Q: The target is an MmpS family membrane protein from Bacteroidota: MRKLLFISIITLLFSCSKDDEPDRTMYNITYTVTATNGATINKVEYRDSQGKLIELTNVNSPWTINLNVRAGLGLEAVAYGDIPYQGSLSITAVWVPEGGDSQSETDTLGNNTPDSTINNGKVEISGRTLPD

The starting binder is a 79-residue minibinder: QQYRNKVKSSEDAEIRFTIAQIMQTLQNMIQEIEKKGDDSPDAKLALAILRTRLQIAASIFMAVVQEAEEREREAEENQ

The two are predicted to dock like this:
Amino acid sequence: MRKLLFISIITLLFSCSKDDEPDRTMYNITYTVTATNGATINKVEYRDSQGKLIELTNVNSPWTINLNVRAGLGLEAVAYGDIPYQGSLSITAVWVPEGGDSQSETDTLGNNTPDSTINNGKVEISGRTLPD
Amino acid sequence: QQYRNKVKSSEDAEIRFTIAQIMQTLQNMIQEIEKKGDDSPDAKLALAILRTRLQIAASIFMAVVQEAEEREREAEENQ
């Protein structure tokens, strides 16, 4: 019995054939960051098509990037900026599966407090896994 | 007061995607010219034109986003 259980465990360990998985759905993703009424884009972070974290500093508004990403990976982009009175900072993701309809998500942070600035305020797109 | 809006939409996402692609094309053209380091009058004119077009596209993009946010707010109030 212990020899059969040991062999079964070894068989399970060697039965993984992930290398033969079918190709997954590809998505076209666009991240766009805009800063209005004196707001700045101090930093943008996003994951590229290969899952590598990319960091850009002192970015001009507007900023945009187009990526082609396989299903199973997630939407991931963040922007930081200083937002004076009446300013706003916004990040939008638009994603389109190959052969499908597009979807979008926007996060906007604004400031309506006189004589104040939101320092390094954050807007983000995250927490969404792209389905097959 | 600080305010934050999160908006999700599938109804007008194609329009936002199209404008964002135009913005990316303009940004890429600007970056290609800047990468060359060309300070000629022709290069400076091209950059000025492209930067202006990029700002116009961004203004349209923000208007479409703001309209989508307004529709979401109205839907929550009435439905």

Where do they meet?

A: The binder's short strand pairs with the target's Ser104 to Gly110 stretch, and its two helices lie across the neighbouring sheet. Every structure and outcome here is a model's prediction, with no lab measurement behind it.

Q: The first trial is R4F. The binder's strand residue Arg4 forms a salt bridge with target Asp107, packs against Leu109 and hydrogen-bonds to Lys122's backbone. What is the verdict?

A: Unfavourable; predicted binding goes down. No reliable pose emerges, plausibly because phenylalanine can make neither polar interaction.

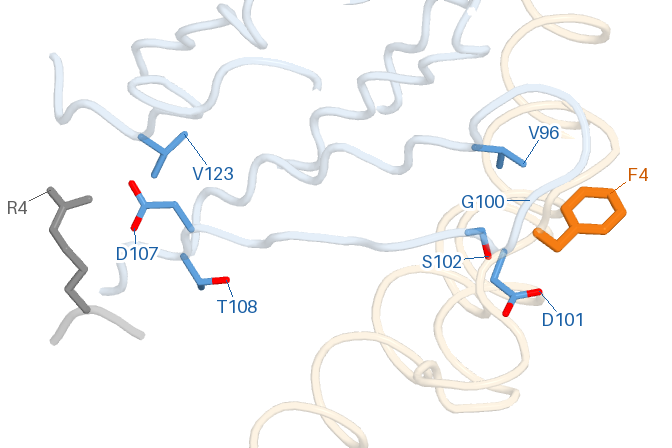
R4F laid onto the earlier pose near target Asp107, Thr108 and Val123, with the old side chain gray, the new orange and target residues blue. Only one of the repeated predictions is pictured each time, with dashes for its possible hydrogen bonds; the discussion ignores those that don't recur across predictions.

Q: R4T replaces the same arginine, alongside A58I in helix 2, where alanine rests against target Pro62. A step backward?

A: Yes, predicted binding worsens, and the pose is uncertain. Threonine presumably loses the salt bridge and isoleucine may crowd Pro62, but their effects can't be separated.

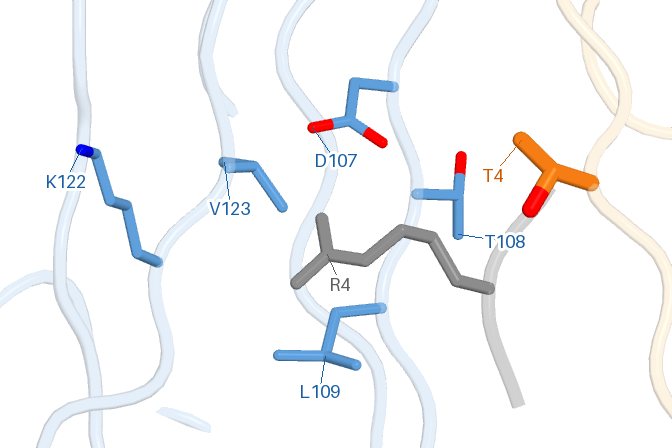
R4T laid onto the earlier pose near target Asp107, Leu109 and Lys122.

Q: I15P changes a helix 1 residue with no consistent target contact. Is binding up, down or flat?

A: Up, by prediction, so this becomes the working design. Proline makes no steady contact either, leaving the gain unexplained.

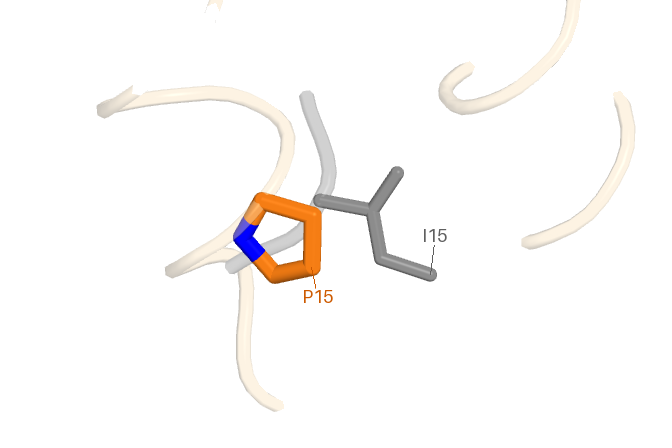
I15P, with no target residue close enough to draw.

Q: The binder's Phe61, in helix 2, lies against target Thr32, Thr92 and Val94. Is F61V tolerated?

A: No, predicted affinity falls sharply, with no dependable pose. Valine is probably too short to cover the surface that the ring spans.

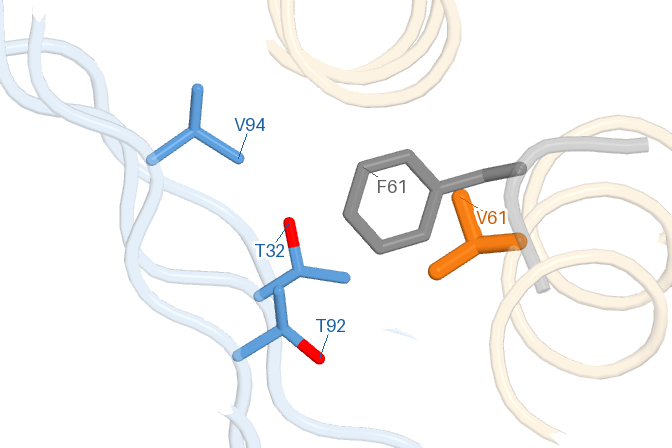
F61V beside target Thr32, Thr92 and Val94.

Q: How do you judge Q2E, where the strand's glutamine leans on target Ile118?

A: Neutral; predicted binding is flat, so the working design stands. The similarly shaped glutamate keeps that contact, suggesting charge matters little here.

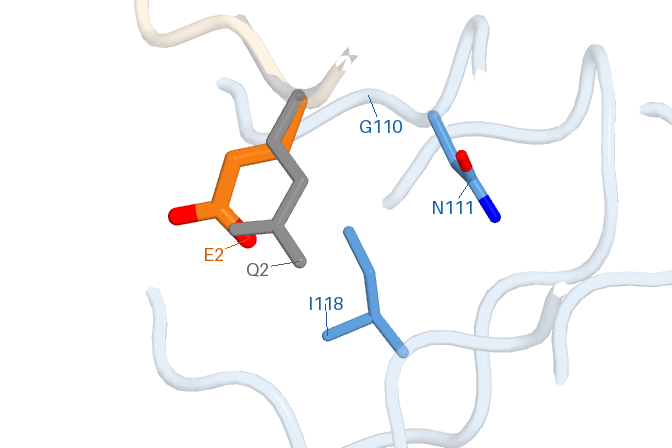
Q2E near target Gly110, Asn111 and Ile118.

Q: The binder's Asn5 pairs backbone to backbone with target Thr108. Would N5L be a setback?

A: Yes, modelled binding worsens and the pose becomes unreliable. Leucine has the same backbone groups, so that contact doesn't explain the loss.

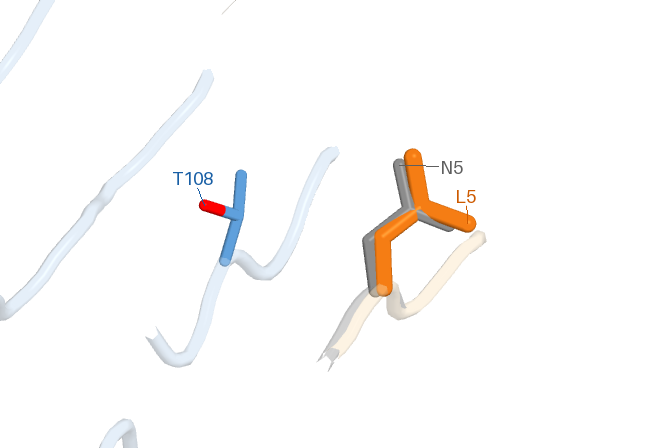
N5L beside target Thr108.

Q: In helix 1, Arg16 hydrogen-bonds to target Ser104. Which way does binding go after R16S?

A: Up in the prediction, and it is carried forward. Serine only grazes target Val94. The binder's Ala20 gains a backbone hydrogen bond to target Asn66 and its Gln55 meets Pro62, though some packing elsewhere is lost. Removing a long, charged side chain may let the helix settle differently.

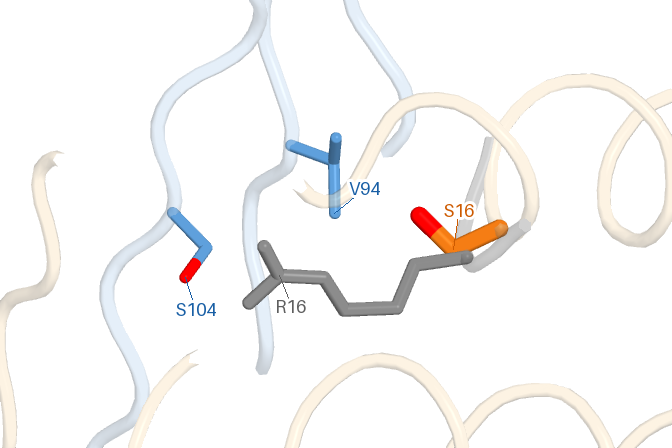
R16S near target Val94 and Ser104.

Q: That Ala20 also sits against target Thr30. Can it take A20P without losing affinity?

A: No, the predicted loss is large, and no credible pose remains. Proline lacks a backbone NH and probably distorts the helix where it meets the target.

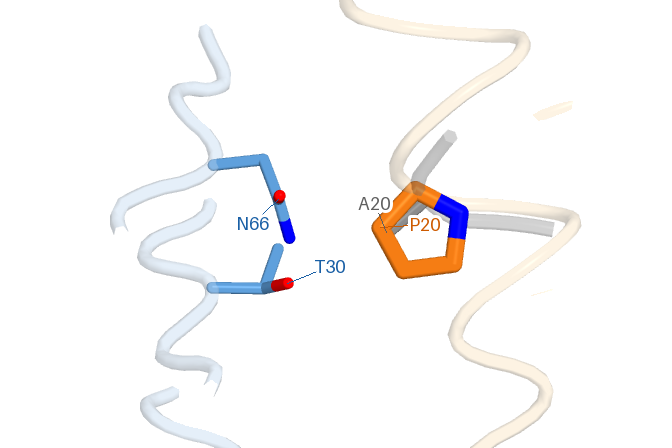
A20P near target Thr30 and Asn66.

Q: What is the verdict on Q21E with V65A? Gln21 in helix 1 brushes target Asn66, and Val65 in helix 2 rests on target Thr92.

A: Strongly unfavourable; predicted binding drops steeply, without a trustworthy pose. Lost valine packing or the added charge could be responsible, and neither is tested alone.

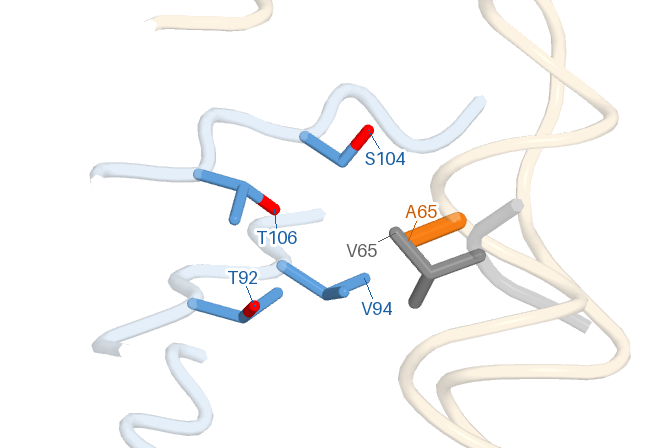
V65A near target Thr92, Val94, Ser104 and Thr106.

Q: K35E in helix 1 comes with I60M in helix 2, and neither original residue steadily touches the target. A step backward?

A: No, a predicted step forward, and both join the working design. Neither new residue makes steady contact. The binder's Lys8 now packs against target Arg128, and its Asp12 no longer sits near the like-charged target Asp101. The benefit may be indirect and can't be assigned to either substitution.

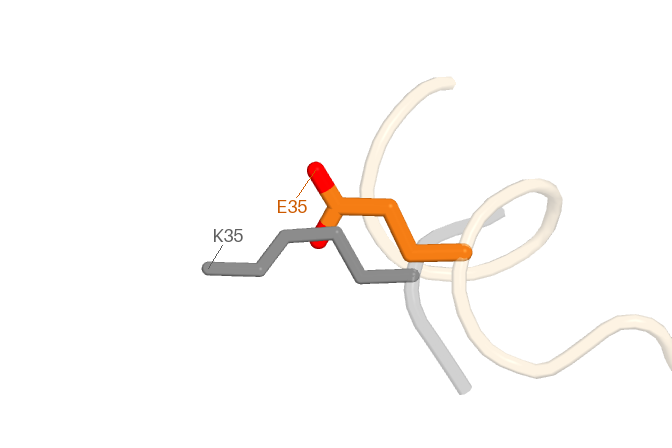
K35E, with no target residue within drawing range.

Q: The strand's Val7 pairs through its backbone with target Thr106. Up, down or flat after V7T?

A: Down, as modelled. The pairing survives, but the binder's Ser10 loses a hydrogen bond to target Gln103. Threonine is shaped like valine, so its added polarity may be the cost.

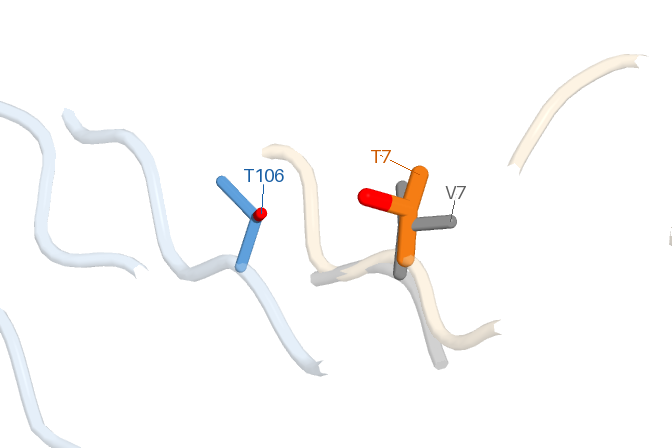
V7T beside target Thr106.

Q: The binder's Ser16 only skims target Val94. Is S16L tolerated?

A: Yes, predicted affinity even improves greatly, and leucine is kept. It lightly touches target Thr92, Val94 and Ser104. The binder's Ser9 gains a backbone hydrogen bond to Ser104, and its Ala13 packs against Ser102 and Gln103, while a few other contacts go. This patch seems to prefer a moderate nonpolar group to either serine or arginine, though such light contacts hardly explain the gain's size.

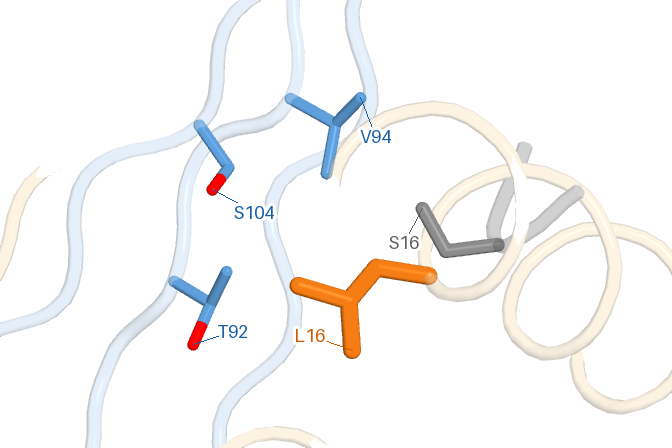
S16L near target Thr92, Val94 and Ser104.

Q: How do you rate R4K with A13V? Arg4 still holds target Asp107, Leu109 and Lys122, while Ala13 in helix 1 meets Ser102 and Gln103.

A: Very unfavourable; predicted binding falls far. Lysine keeps arginine's contacts and valine adds target Ser104, yet hydrogen bonds from binder Ser9 to Ser104 and binder Glu69 to Thr108 vanish. Valine may wedge the helix outward, but lysine can't be cleared.

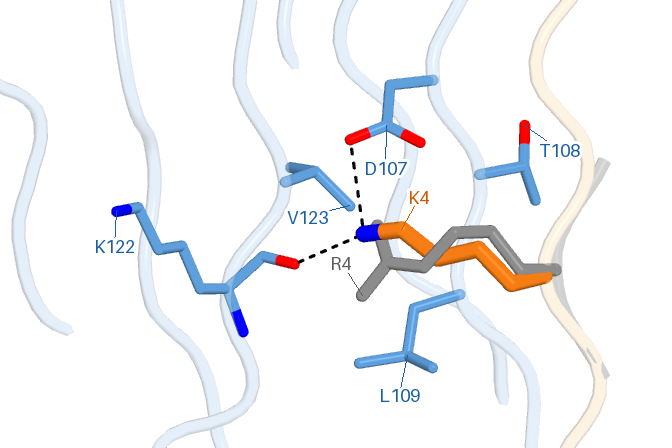
R4K near target Asp107, Leu109 and Lys122.

Q: Met23 in helix 1 packs against target Thr32 and Pro62. Would M23N set the binder back?

A: No, the prediction is more like standing still, and methionine stays. Asparagine grazes those residues and Thr64, while binder Gln24 loses its hydrogen bond to target Asn66. Close packing here appears dispensable.

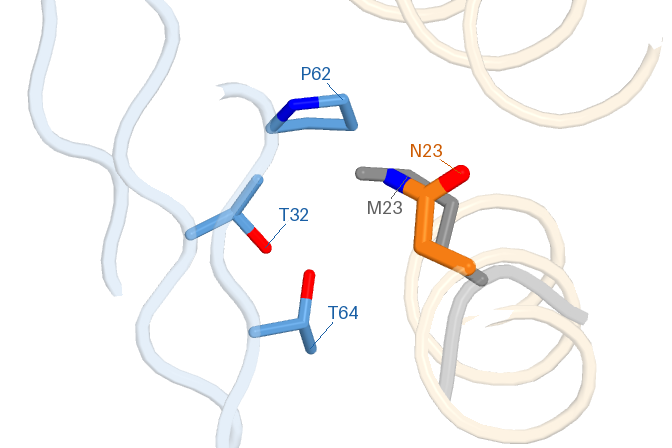
M23N near target Thr32, Pro62 and Thr64.

Q: The strand's Lys8 lies against target Glu105, near the like-charged Arg128. Where does binding go with K8S?

A: It stays flat in the model, so lysine remains. Serine makes only glancing contact with target Ser104, Glu105 and Arg128. Lost attraction and relieved repulsion may cancel.

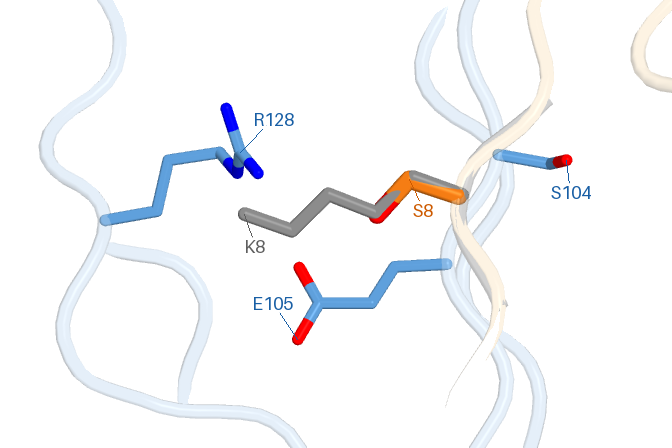
K8S near target Ser104, Glu105 and Arg128.

Q: Gln27 in helix 1 hydrogen-bonds to target Thr64's backbone, and Met62 in helix 2 touches target Thr34 and Ser90. Is Q27L with M62N tolerated?

A: Yes, with predicted affinity about unchanged, and neither is adopted. Leucine brushes target Pro62 and Thr64, while asparagine packs against Thr34 and hydrogen-bonds to it. That bond might offset those lost by binder residues 24 and 27.

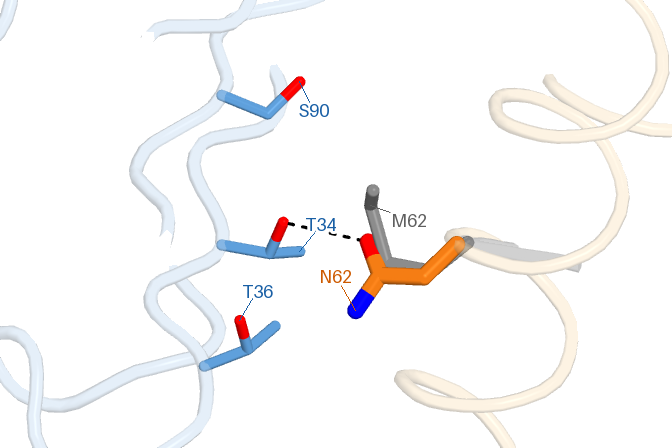
M62N near target Thr34, Thr36 and Ser90.

Q: What is your verdict on K8R, with the binder's lysine still beside target Glu105 and Arg128?

A: Neutral; expected binding is level, and lysine stays. Arginine keeps both the packing and the nearby like charge. Since serine does about as well, this side chain seems to contribute little overall.

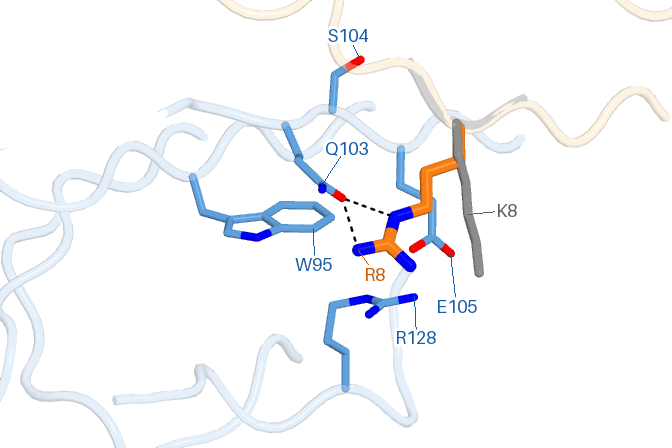
K8R near target Trp95, Glu105 and Arg128.

Q: Gln55 in helix 2 hydrogen-bonds to target Ser61's backbone. Is Q55M a step backward?

A: No, predicted binding holds steady, and glutamine remains. Methionine just grazes target Ser61 and Pro62, suggesting the hydrogen bond is worth little.

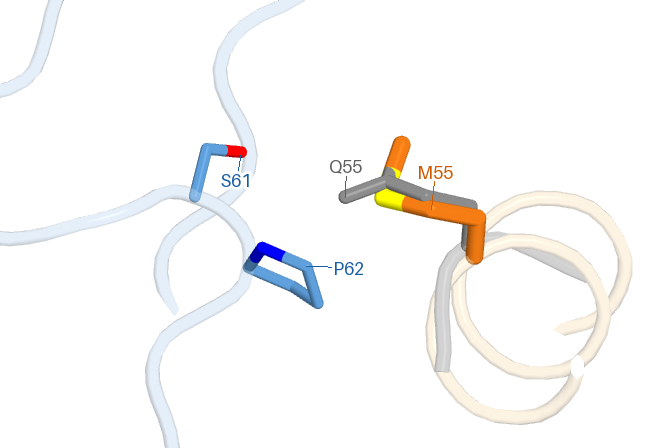
Q55M near target Ser61 and Pro62.

Q: Which design comes out best?

A: The one carrying I15P, R16L, K35E and I60M, predicted to bind far better than the start, with a confidently modelled interface: QQYRNKVKSSEDAEPLFTIAQIMQTLQNMIQEIEEKGDDSPDAKLALAILRTRLQIAASMFMAVVQEAEEREREAEENQ

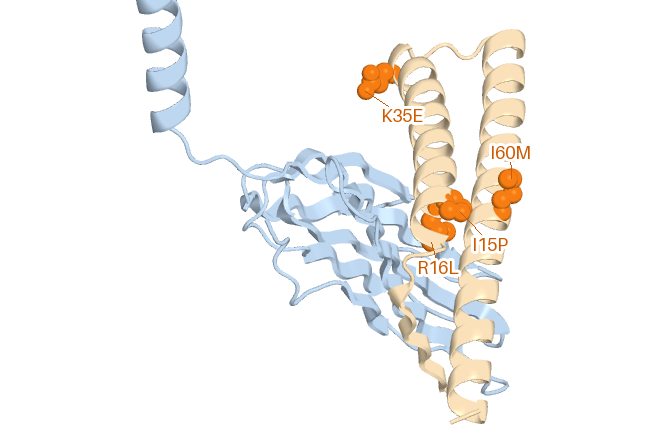
The final complex, with the target pale blue, the binder pale orange and side chains that differ from the start as orange spheres.

Q: What does this target want from a binder?

A: The predictions favour a strand paired along the target's Ser104 to Gly110 edge, with binder Arg4 reaching Asp107, followed by Asn5 and a nonpolar Val7. Every variant replacing one of these fares worse, although only R4F tests Arg4 alone.

On the helices, they favour a large ring at binder position 61 over target Thr32 and Thr92, and leucine at 16 near Val94. Binder Phe17 also covers target Thr30, Val94 and Val96, but is never varied. Alanine at 13, 20 and 58 and valine at 65 are the cautious choices, though only position 20 is tested alone. Binder positions 2, 8, 23 and 55 accept the alternatives tried, as do 27 and 62 together, and changes away from the contact surface can help.

The predictions argue against shrinking Phe61, removing Arg4's charge, making Val7 polar, or placing proline at 20, where the helix lies against the target.